# Mutating a minibinder against a tetratricopeptide repeat protein

Target, a tetratricopeptide repeat protein from Verrucomicrobiae: MLGELQLGHFEEANKELEALPAEARTSHEDLALRAEFYSQTSSWESLREIADLLVTNWPEDAGHWIFLGYATRRCRSIEEAGKVLKEALVRHGKEPLLHFNLACYAAQSGRLDDARRRLAEAIRLDPGMRKLADKDPDLDPLKEADNSV

Starting binder, 93 residues: MKNLSKKEKQKIKNKFADAFFEIYKSLIKKGKLDEDKIEEYIALHKEINEAIDSNKPEKVKKALAKIEKFFKSLNASFEDFQVIKKILKSAFD

Folding the sequences together gives this model.
Amino acid sequence: MLGELQLGHFEEANKELEALPAEARTSHEDLALRAEFYSQTSSWESLREIADLLVTNWPEDAGHWIFLGYATRRCRSIEEAGKVLKEALVRHGKEPLLHFNLACYAAQSGRLDDARRRLAEAIRLDPGMRKLADKDPDLDPLKEADNSV
Amino acid sequence: MKNLSKKEKQKIKNKFADAFFEIYKSLIKKGKLDEDKIEEYIALHKEINEAIDSNKPEKVKKALAKIEKFFKSLNASFEDFQVIKKILKSAFD
Repeated sequence: MLGELQLGHFEEANKELEALPAEARTSHEDLALRAEFYSQTSSWESLREIADLLVTNWPEDAGHWIFLGYATRRCRSIEEAGKVLKEALVRHGKEPLLHFNLACYAAQSGRLDDARRRLAEAIRLDPGMRKLADKDPDLDPLKEADNSV
Repeated sequence: MKNLSKKEKQKIKNKFADAFFEIYKSLIKKGKLDEDKIEEYIALHKEINEAIDSNKPEKVKKALAKIEKFFKSLNASFEDFQVIKKILKSAFD
């Protein structure tokens, strides 16, 4: 899922940068572009730092929380990333991708009952998540345990 | 090139990330990067990060050569490449 967002979201952010006046370099838009760039370059610690700033100042944007979880998983741990996304749910309880990513974390941690519950919630909120789940290798432990091919 | 600690590698990678992003913004504003060039720029950044992690001087040298070739192909500022090279030289040469 997040890999699929990289090029498309990145291109939109680049267009926004071209339109920005020079004095907006540390604006929300500049920091968001920086986060997209760091995601694309796998600069996970740098992404975590920027995403933390973004959630602090604009916590109403679920995308910033998703980036913080994404980076935290890669440069810290799945357990710490789970804490980030659970905190995000306080504001964004209806964001399907938060539930989906928590399902992925649970599956990778061997918590298969939790993975099923969180995936079901993601699909309830957005049925399109079923198609994403079918293709996401993070959910392979759940698919194999269910033998539900 | 010596075995850098995990923290030393990360500090160098953070400096590269900041420099690469600021140069990227400048190149985008000047209209120097089409979609293919953007993909190549991103790949160069990833390669130098991997080379730094490897502690292998030959990988760093190879990554630097690709970065230099890229900036030459854009008629980009020689100064931009020197910033990148200087950061790397302080860690690896």

The site is mostly helical, with target Phe10, Leu33, Phe37 and Tyr38 offering nonpolar surface alongside charged Asp30 and Arg34 and polar Gln40 and Thr41. The binder meets it with helices 1 and 2.

All structures and outcomes here are computed predictions, and none comes from an experiment. Every mutation is in the binder, and each mutant is built from and compared with the running best, initially the starting binder.

## p.Glu22Leu and p.Lys46Phe

Problem. Glu22 in helix 1 forms a salt bridge with target Arg34, and Lys46 in helix 2 rests on target Thr41. What happens when both become hydrophobic?

Solution. The pair is expected to hurt and is dropped. No reliable pose emerges. Losing the salt bridge is a plausible cost, though the bulky phenylalanine may contribute.

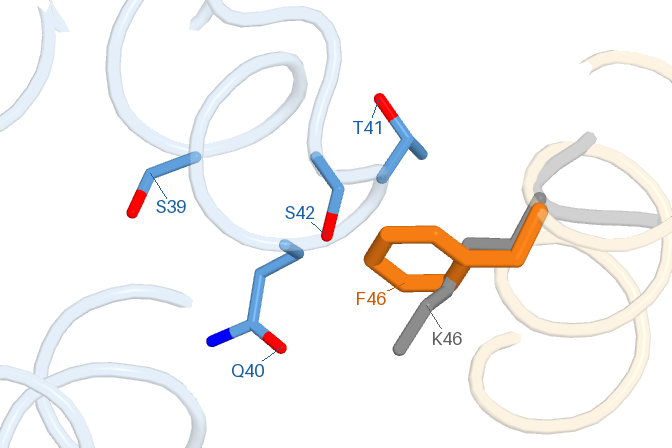
Mutation p.Lys46Phe overlaid on the earlier pose, with the old side chain gray, the new one orange and target Ser39, Gln40, Thr41 and Ser42 blue. Throughout, dashed lines are the polar contacts of just the one model drawn; the discussion ignores those that don't recur across predictions.

## p.Asp18Tyr and p.Tyr41His

Problem. Asp18 in helix 1 also pairs with target Arg34, while Tyr41 in helix 2 lies against target Phe37. How do tyrosine and histidine fare in their places?

Solution. They are expected to hurt badly, and the binder cannot be placed with confidence. Tyrosine may crowd position 18, or the smaller, more polar histidine may cover target Phe37 poorly.

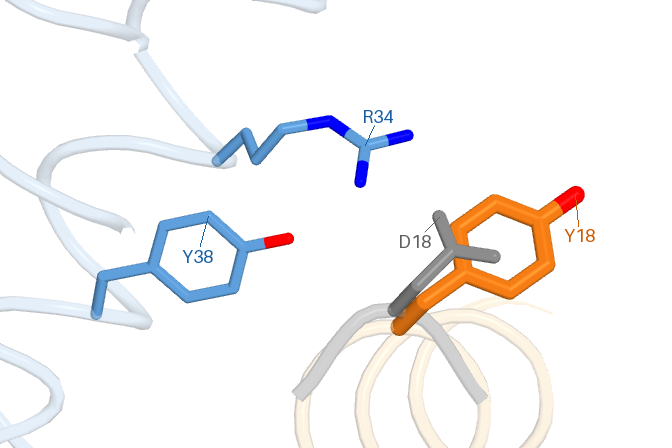
Mutation p.Asp18Tyr on the earlier pose, with target Arg34 and Tyr38.

## p.Phe20Leu and p.Tyr41Arg

Problem. Binder Phe20 and Tyr41 reach target Phe37 from different helices. What follows from replacing both rings?

Solution. Predicted binding suffers greatly, with no dependable pose. The likely cause is a disrupted aromatic cluster: leucine offers less surface, and arginine brings charge beside a nonpolar ring.

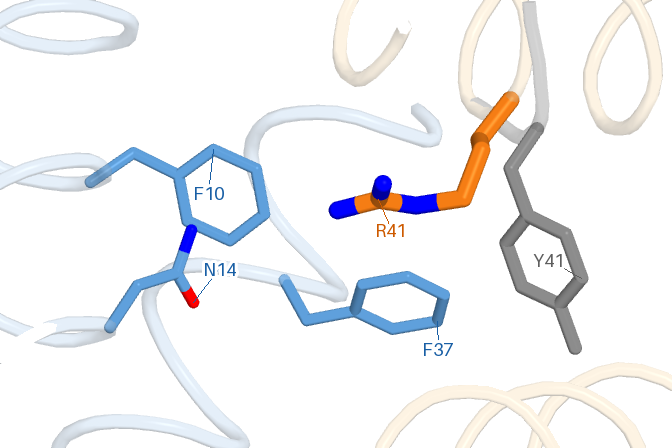
Mutation p.Tyr41Arg on the earlier pose, with target Phe10, Asn14 and Phe37.

## p.Phe16Met and p.Asp18Ser

Problem. In helix 1, Phe16 has no steady target contact, and Asp18 bridges to target Arg34. What do a flexible methionine and a small serine do?

Solution. Together they are expected to help, and this mutant becomes the running best. Met16 stays off the target, Ser18 only grazes target Arg34 and Tyr38, and binder His45 loses its hydrogen bond to target Ser43. These contacts do not explain the gain, but they suggest that this salt bridge is dispensable.

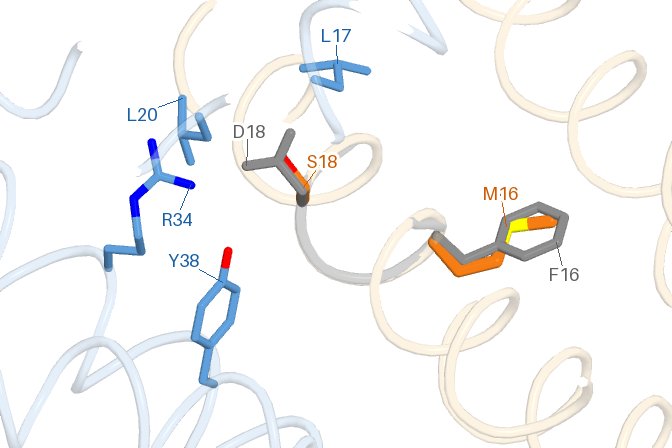
Mutations p.Asp18Ser and p.Phe16Met on the new pose, with target Leu17, Leu20, Arg34 and Tyr38.

## p.Ala17Ile and p.Glu79Ile

Problem. Ala17 in helix 1 sits against target Tyr38, whereas Glu79 in helix 4 makes no lasting contact. What does isoleucine do at both?

Solution. It is expected to hurt severely, leaving no trustworthy pose. A branched side chain may not fit where alanine does, although an effect from position 79 cannot be excluded.

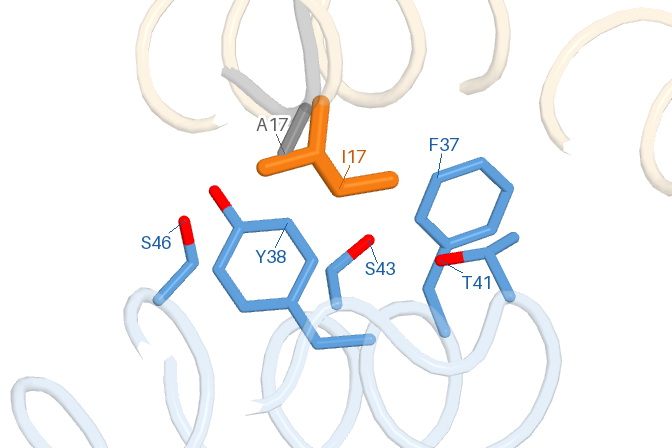
Mutation p.Ala17Ile on the earlier pose, with target Phe37, Tyr38 and Thr41.

## p.Phe20Ile and p.Tyr24Ile

Problem. Phe20 and Tyr24, a turn apart on helix 1, both press against target Phe37. How does a pair of isoleucines compare?

Solution. A large loss is predicted, and the binder's placement becomes uncertain. Isoleucine is hydrophobic too, so the missing ingredient is probably the reach and flat shape of the rings.

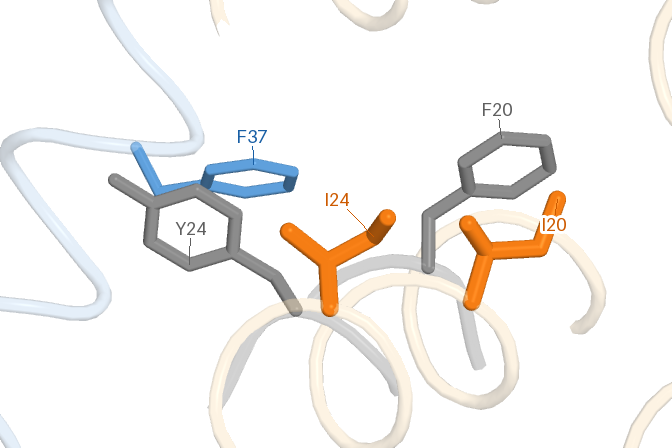
Mutations p.Tyr24Ile and p.Phe20Ile on the earlier pose, with target Phe37.

## p.Glu22Ile and p.Ile87Val

Problem. Binder Glu22 pairs with target Arg34, and Ile87 in helix 4 has no regular target partner. What comes of removing the charge and trimming the isoleucine?

Solution. This is expected to hurt a great deal. The binder shifts, Ile22 meets target Phe10, and Val87 remains out of contact. The lost salt bridge may have helped hold helix 1 in register.

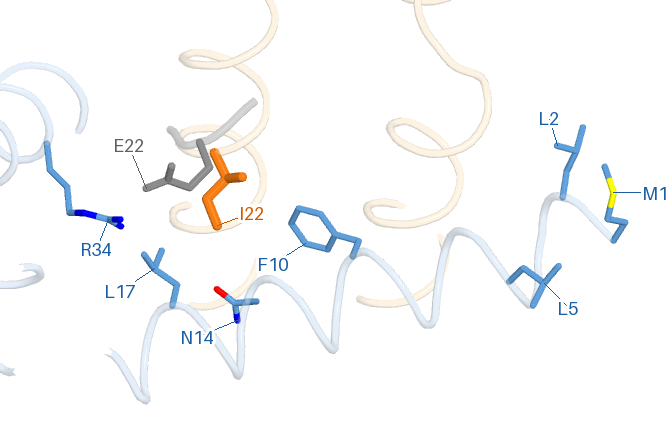
Mutation p.Glu22Ile, with target residues including Phe10, Asn14, Leu17 and Arg34.

## p.Ala19Ile and p.Lys46Gln

Problem. Ala19 in helix 1 lacks steady target contact. Binder Lys46 touches target Thr41 and hydrogen-bonds to the backbone of target Gln40. How do isoleucine and glutamine perform?

Solution. The predicted damage is large. In a shifted pose, Gln46 keeps the hydrogen bond but loses the packing, binder Ile38 reaches target Leu7, and Ile19 gains no partner. Either bulk at 19 or lost packing at 46 could be responsible.

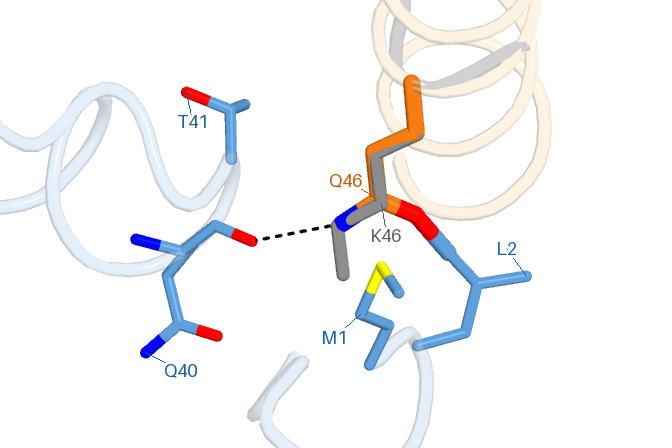
Mutation p.Lys46Gln on the new pose, with target Met1, Leu2, Gln40 and Thr41.

## p.Gln10His and p.Tyr24Lys

Problem. On helix 1, Gln10 leans on target Glu45 and Tyr24 on target Phe37. What if the first gains a ring and the second trades its ring for a charge?

Solution. The combination is expected to hurt sharply. Both new residues keep the old partners, but the pose moves. Lysine's flexible chain is probably a poor substitute for an aromatic face, though His10 may share the blame.

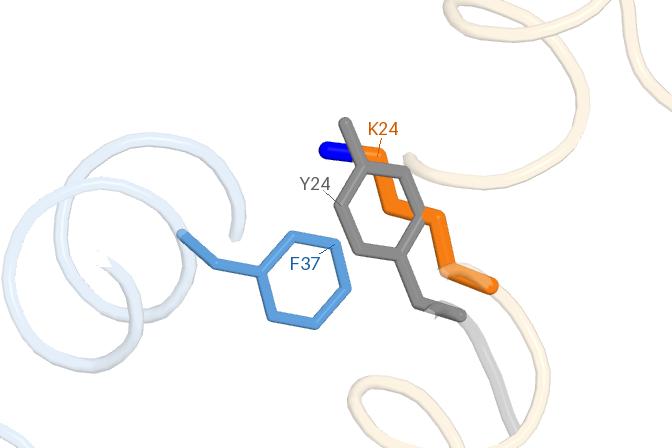
Mutation p.Tyr24Lys, with target Phe37.

## p.Phe20Leu and p.Ile84Leu

Problem. Binder Phe20 contacts target Phe37, while Ile84 in helix 4 has no stable target contact. What does leucine at both bring?

Solution. It is expected to hurt. Leu20 hardly reaches target Phe37, which binder His45 now touches, and Leu84 stays off the target. Thinner packing at position 20 is the likeliest explanation.

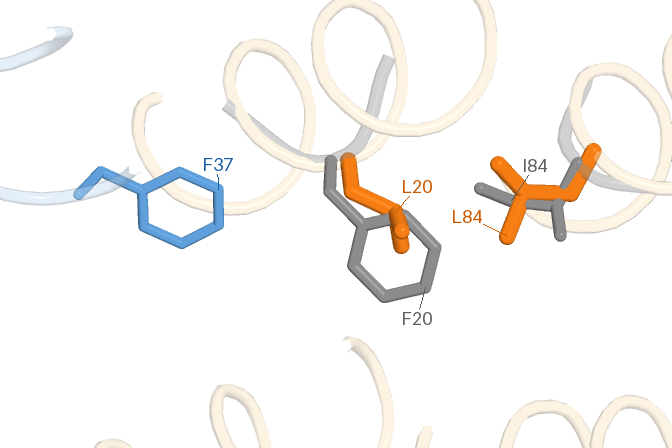
Mutations p.Phe20Leu and p.Ile84Leu on the new pose, with target Phe37.

## p.Ile28Leu and p.His45Val

Problem. In the running best, Ile28 in helix 1 has no consistent target contact, and His45 in helix 2 rests on target Thr41. How do leucine and valine compare?

Solution. They are expected to help, and both join the running best. Leu28 reaches target Asn14, while Val45 keeps the contact with target Thr41. Leucine's shape may add packing, and valine may suit threonine's methyl group, but their contributions cannot be separated.

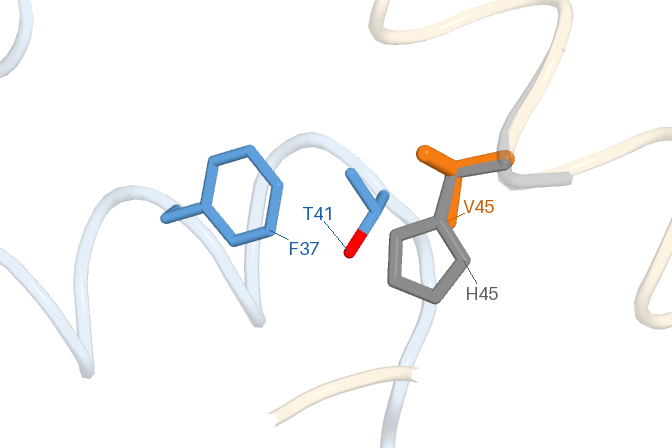
Mutation p.His45Val on the new pose, with target Phe37 and Thr41.

## p.Glu22Asp and p.Pro57Lys

Problem. Binder Glu22 bridges to target Arg34, and Pro57 in helix 3 is not steadily engaged. What follows from a shorter acid and a new lysine?

Solution. The expected effect is about neutral, so the running best stands. Asp22 keeps the salt bridge, and Lys57 finds no partner. Charge seems to matter more than length at position 22.

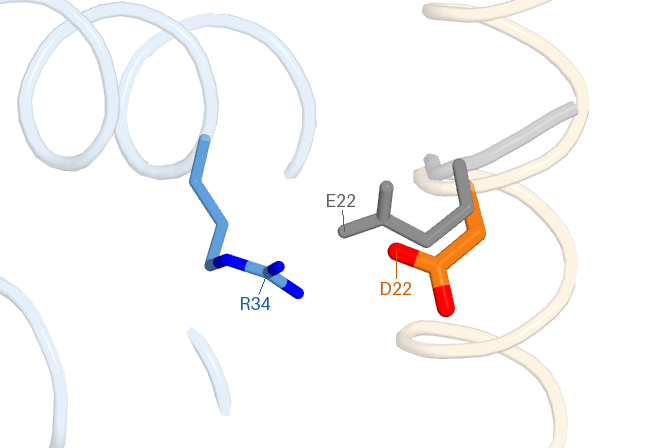
Mutation p.Glu22Asp, with target Arg34.

## p.Ile42Met and p.Val45Thr

Problem. In helix 2, Ile42 nestles against target Phe10, Gln40 and Thr41, and Val45 touches that same threonine. What do an unbranched chain and an added hydroxyl do?

Solution. They are expected to hurt. Met42 exchanges target Phe10 for Phe37 while keeping its other partners, and Thr45 still meets target Thr41. The altered packing, the added polarity or both may account for the loss.

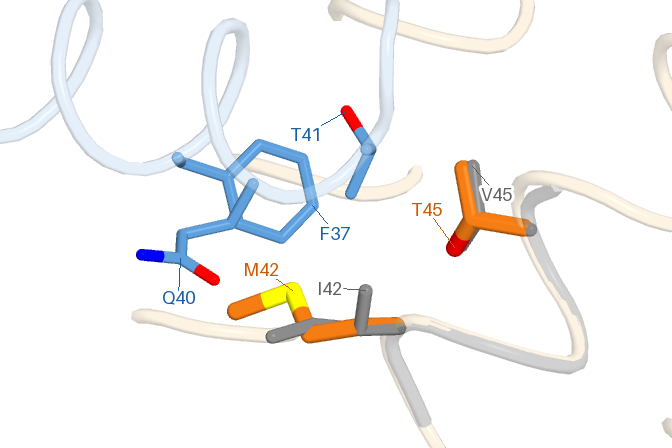
Mutations p.Ile42Met and p.Val45Thr on the new pose, with target Phe37, Gln40 and Thr41.

## p.Leu28Ala and p.Ile42Ala

Problem. Binder Leu28 touches target Asn14, and binder Ile42 spans target Phe10, Gln40 and Thr41. What happens when both shrink?

Solution. Predicted binding weakens. Ala28 loses contact and Ala42 merely brushes target Gln40 and Thr41. Binder Lys46 picks up target Ser42, apparently too little to replace the missing packing.

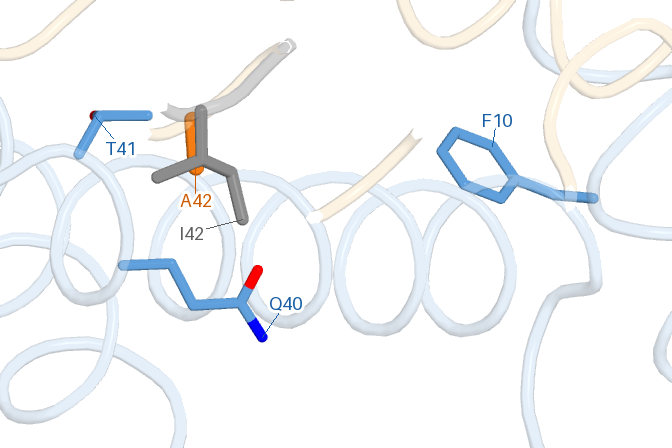
Mutation p.Ile42Ala, with target Phe10, Gln40 and Thr41.

## p.Glu22Tyr and p.Leu28Lys

Problem. Binder Glu22 and Leu28 engage target Arg34 and Asn14, respectively. How do tyrosine and lysine fare there?

Solution. This mutant is expected to hurt. The binder shifts, and neither new residue holds a target contact, so losing either interaction could explain the result.

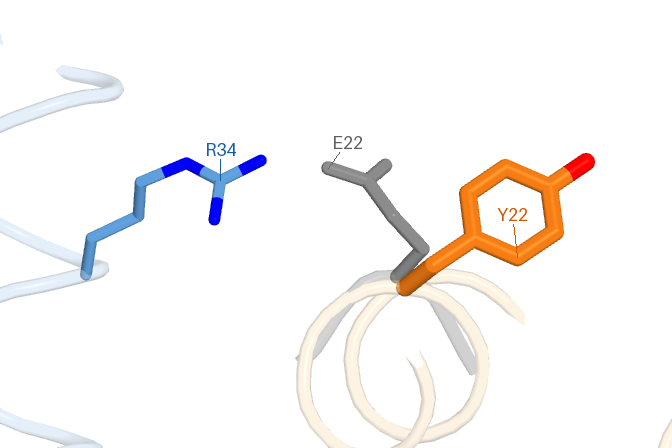
Mutation p.Glu22Tyr, with target Arg34.

## The final design

The overall best carries p.Phe16Met, p.Asp18Ser, p.Ile28Leu and p.His45Val. It is predicted to be far better than the start, with a confidently modelled interface.

Final binder: MKNLSKKEKQKIKNKMASAFFEIYKSLLKKGKLDEDKIEEYIALVKEINEAIDSNKPEKVKKALAKIEKFFKSLNASFEDFQVIKKILKSAFD

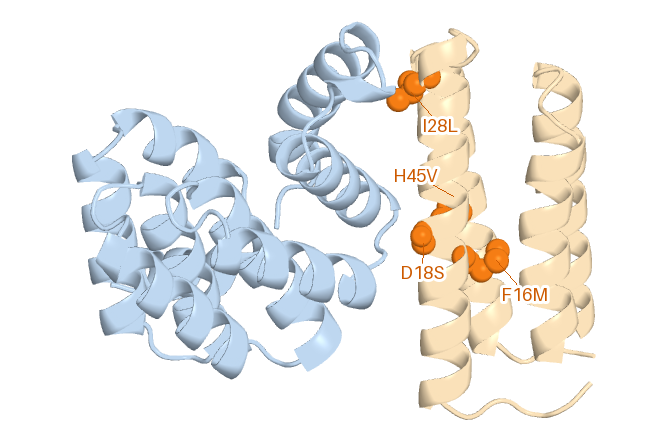
The final complex, with the target pale blue, the binder pale orange and side chains that differ from the start as orange spheres.

## What this target wants

Because the mutations come in pairs, preferences at single positions are inferences. The predictions favor aromatic binder residues at 20, 24 and 41 around target Phe37, where the unmutated binder Phe21 also packs. They favor an acid at binder position 22 for target Arg34, while serine suffices at 18. Elsewhere on the binder, they favor a small alanine at 17, leucine at 28, isoleucine at 42 and valine at 45, with Lys46 retained against target Thr41.

They disfavor replacing those rings with aliphatic or charged side chains, removing the charge at 22, enlarging 17, and shrinking or unbranching 42.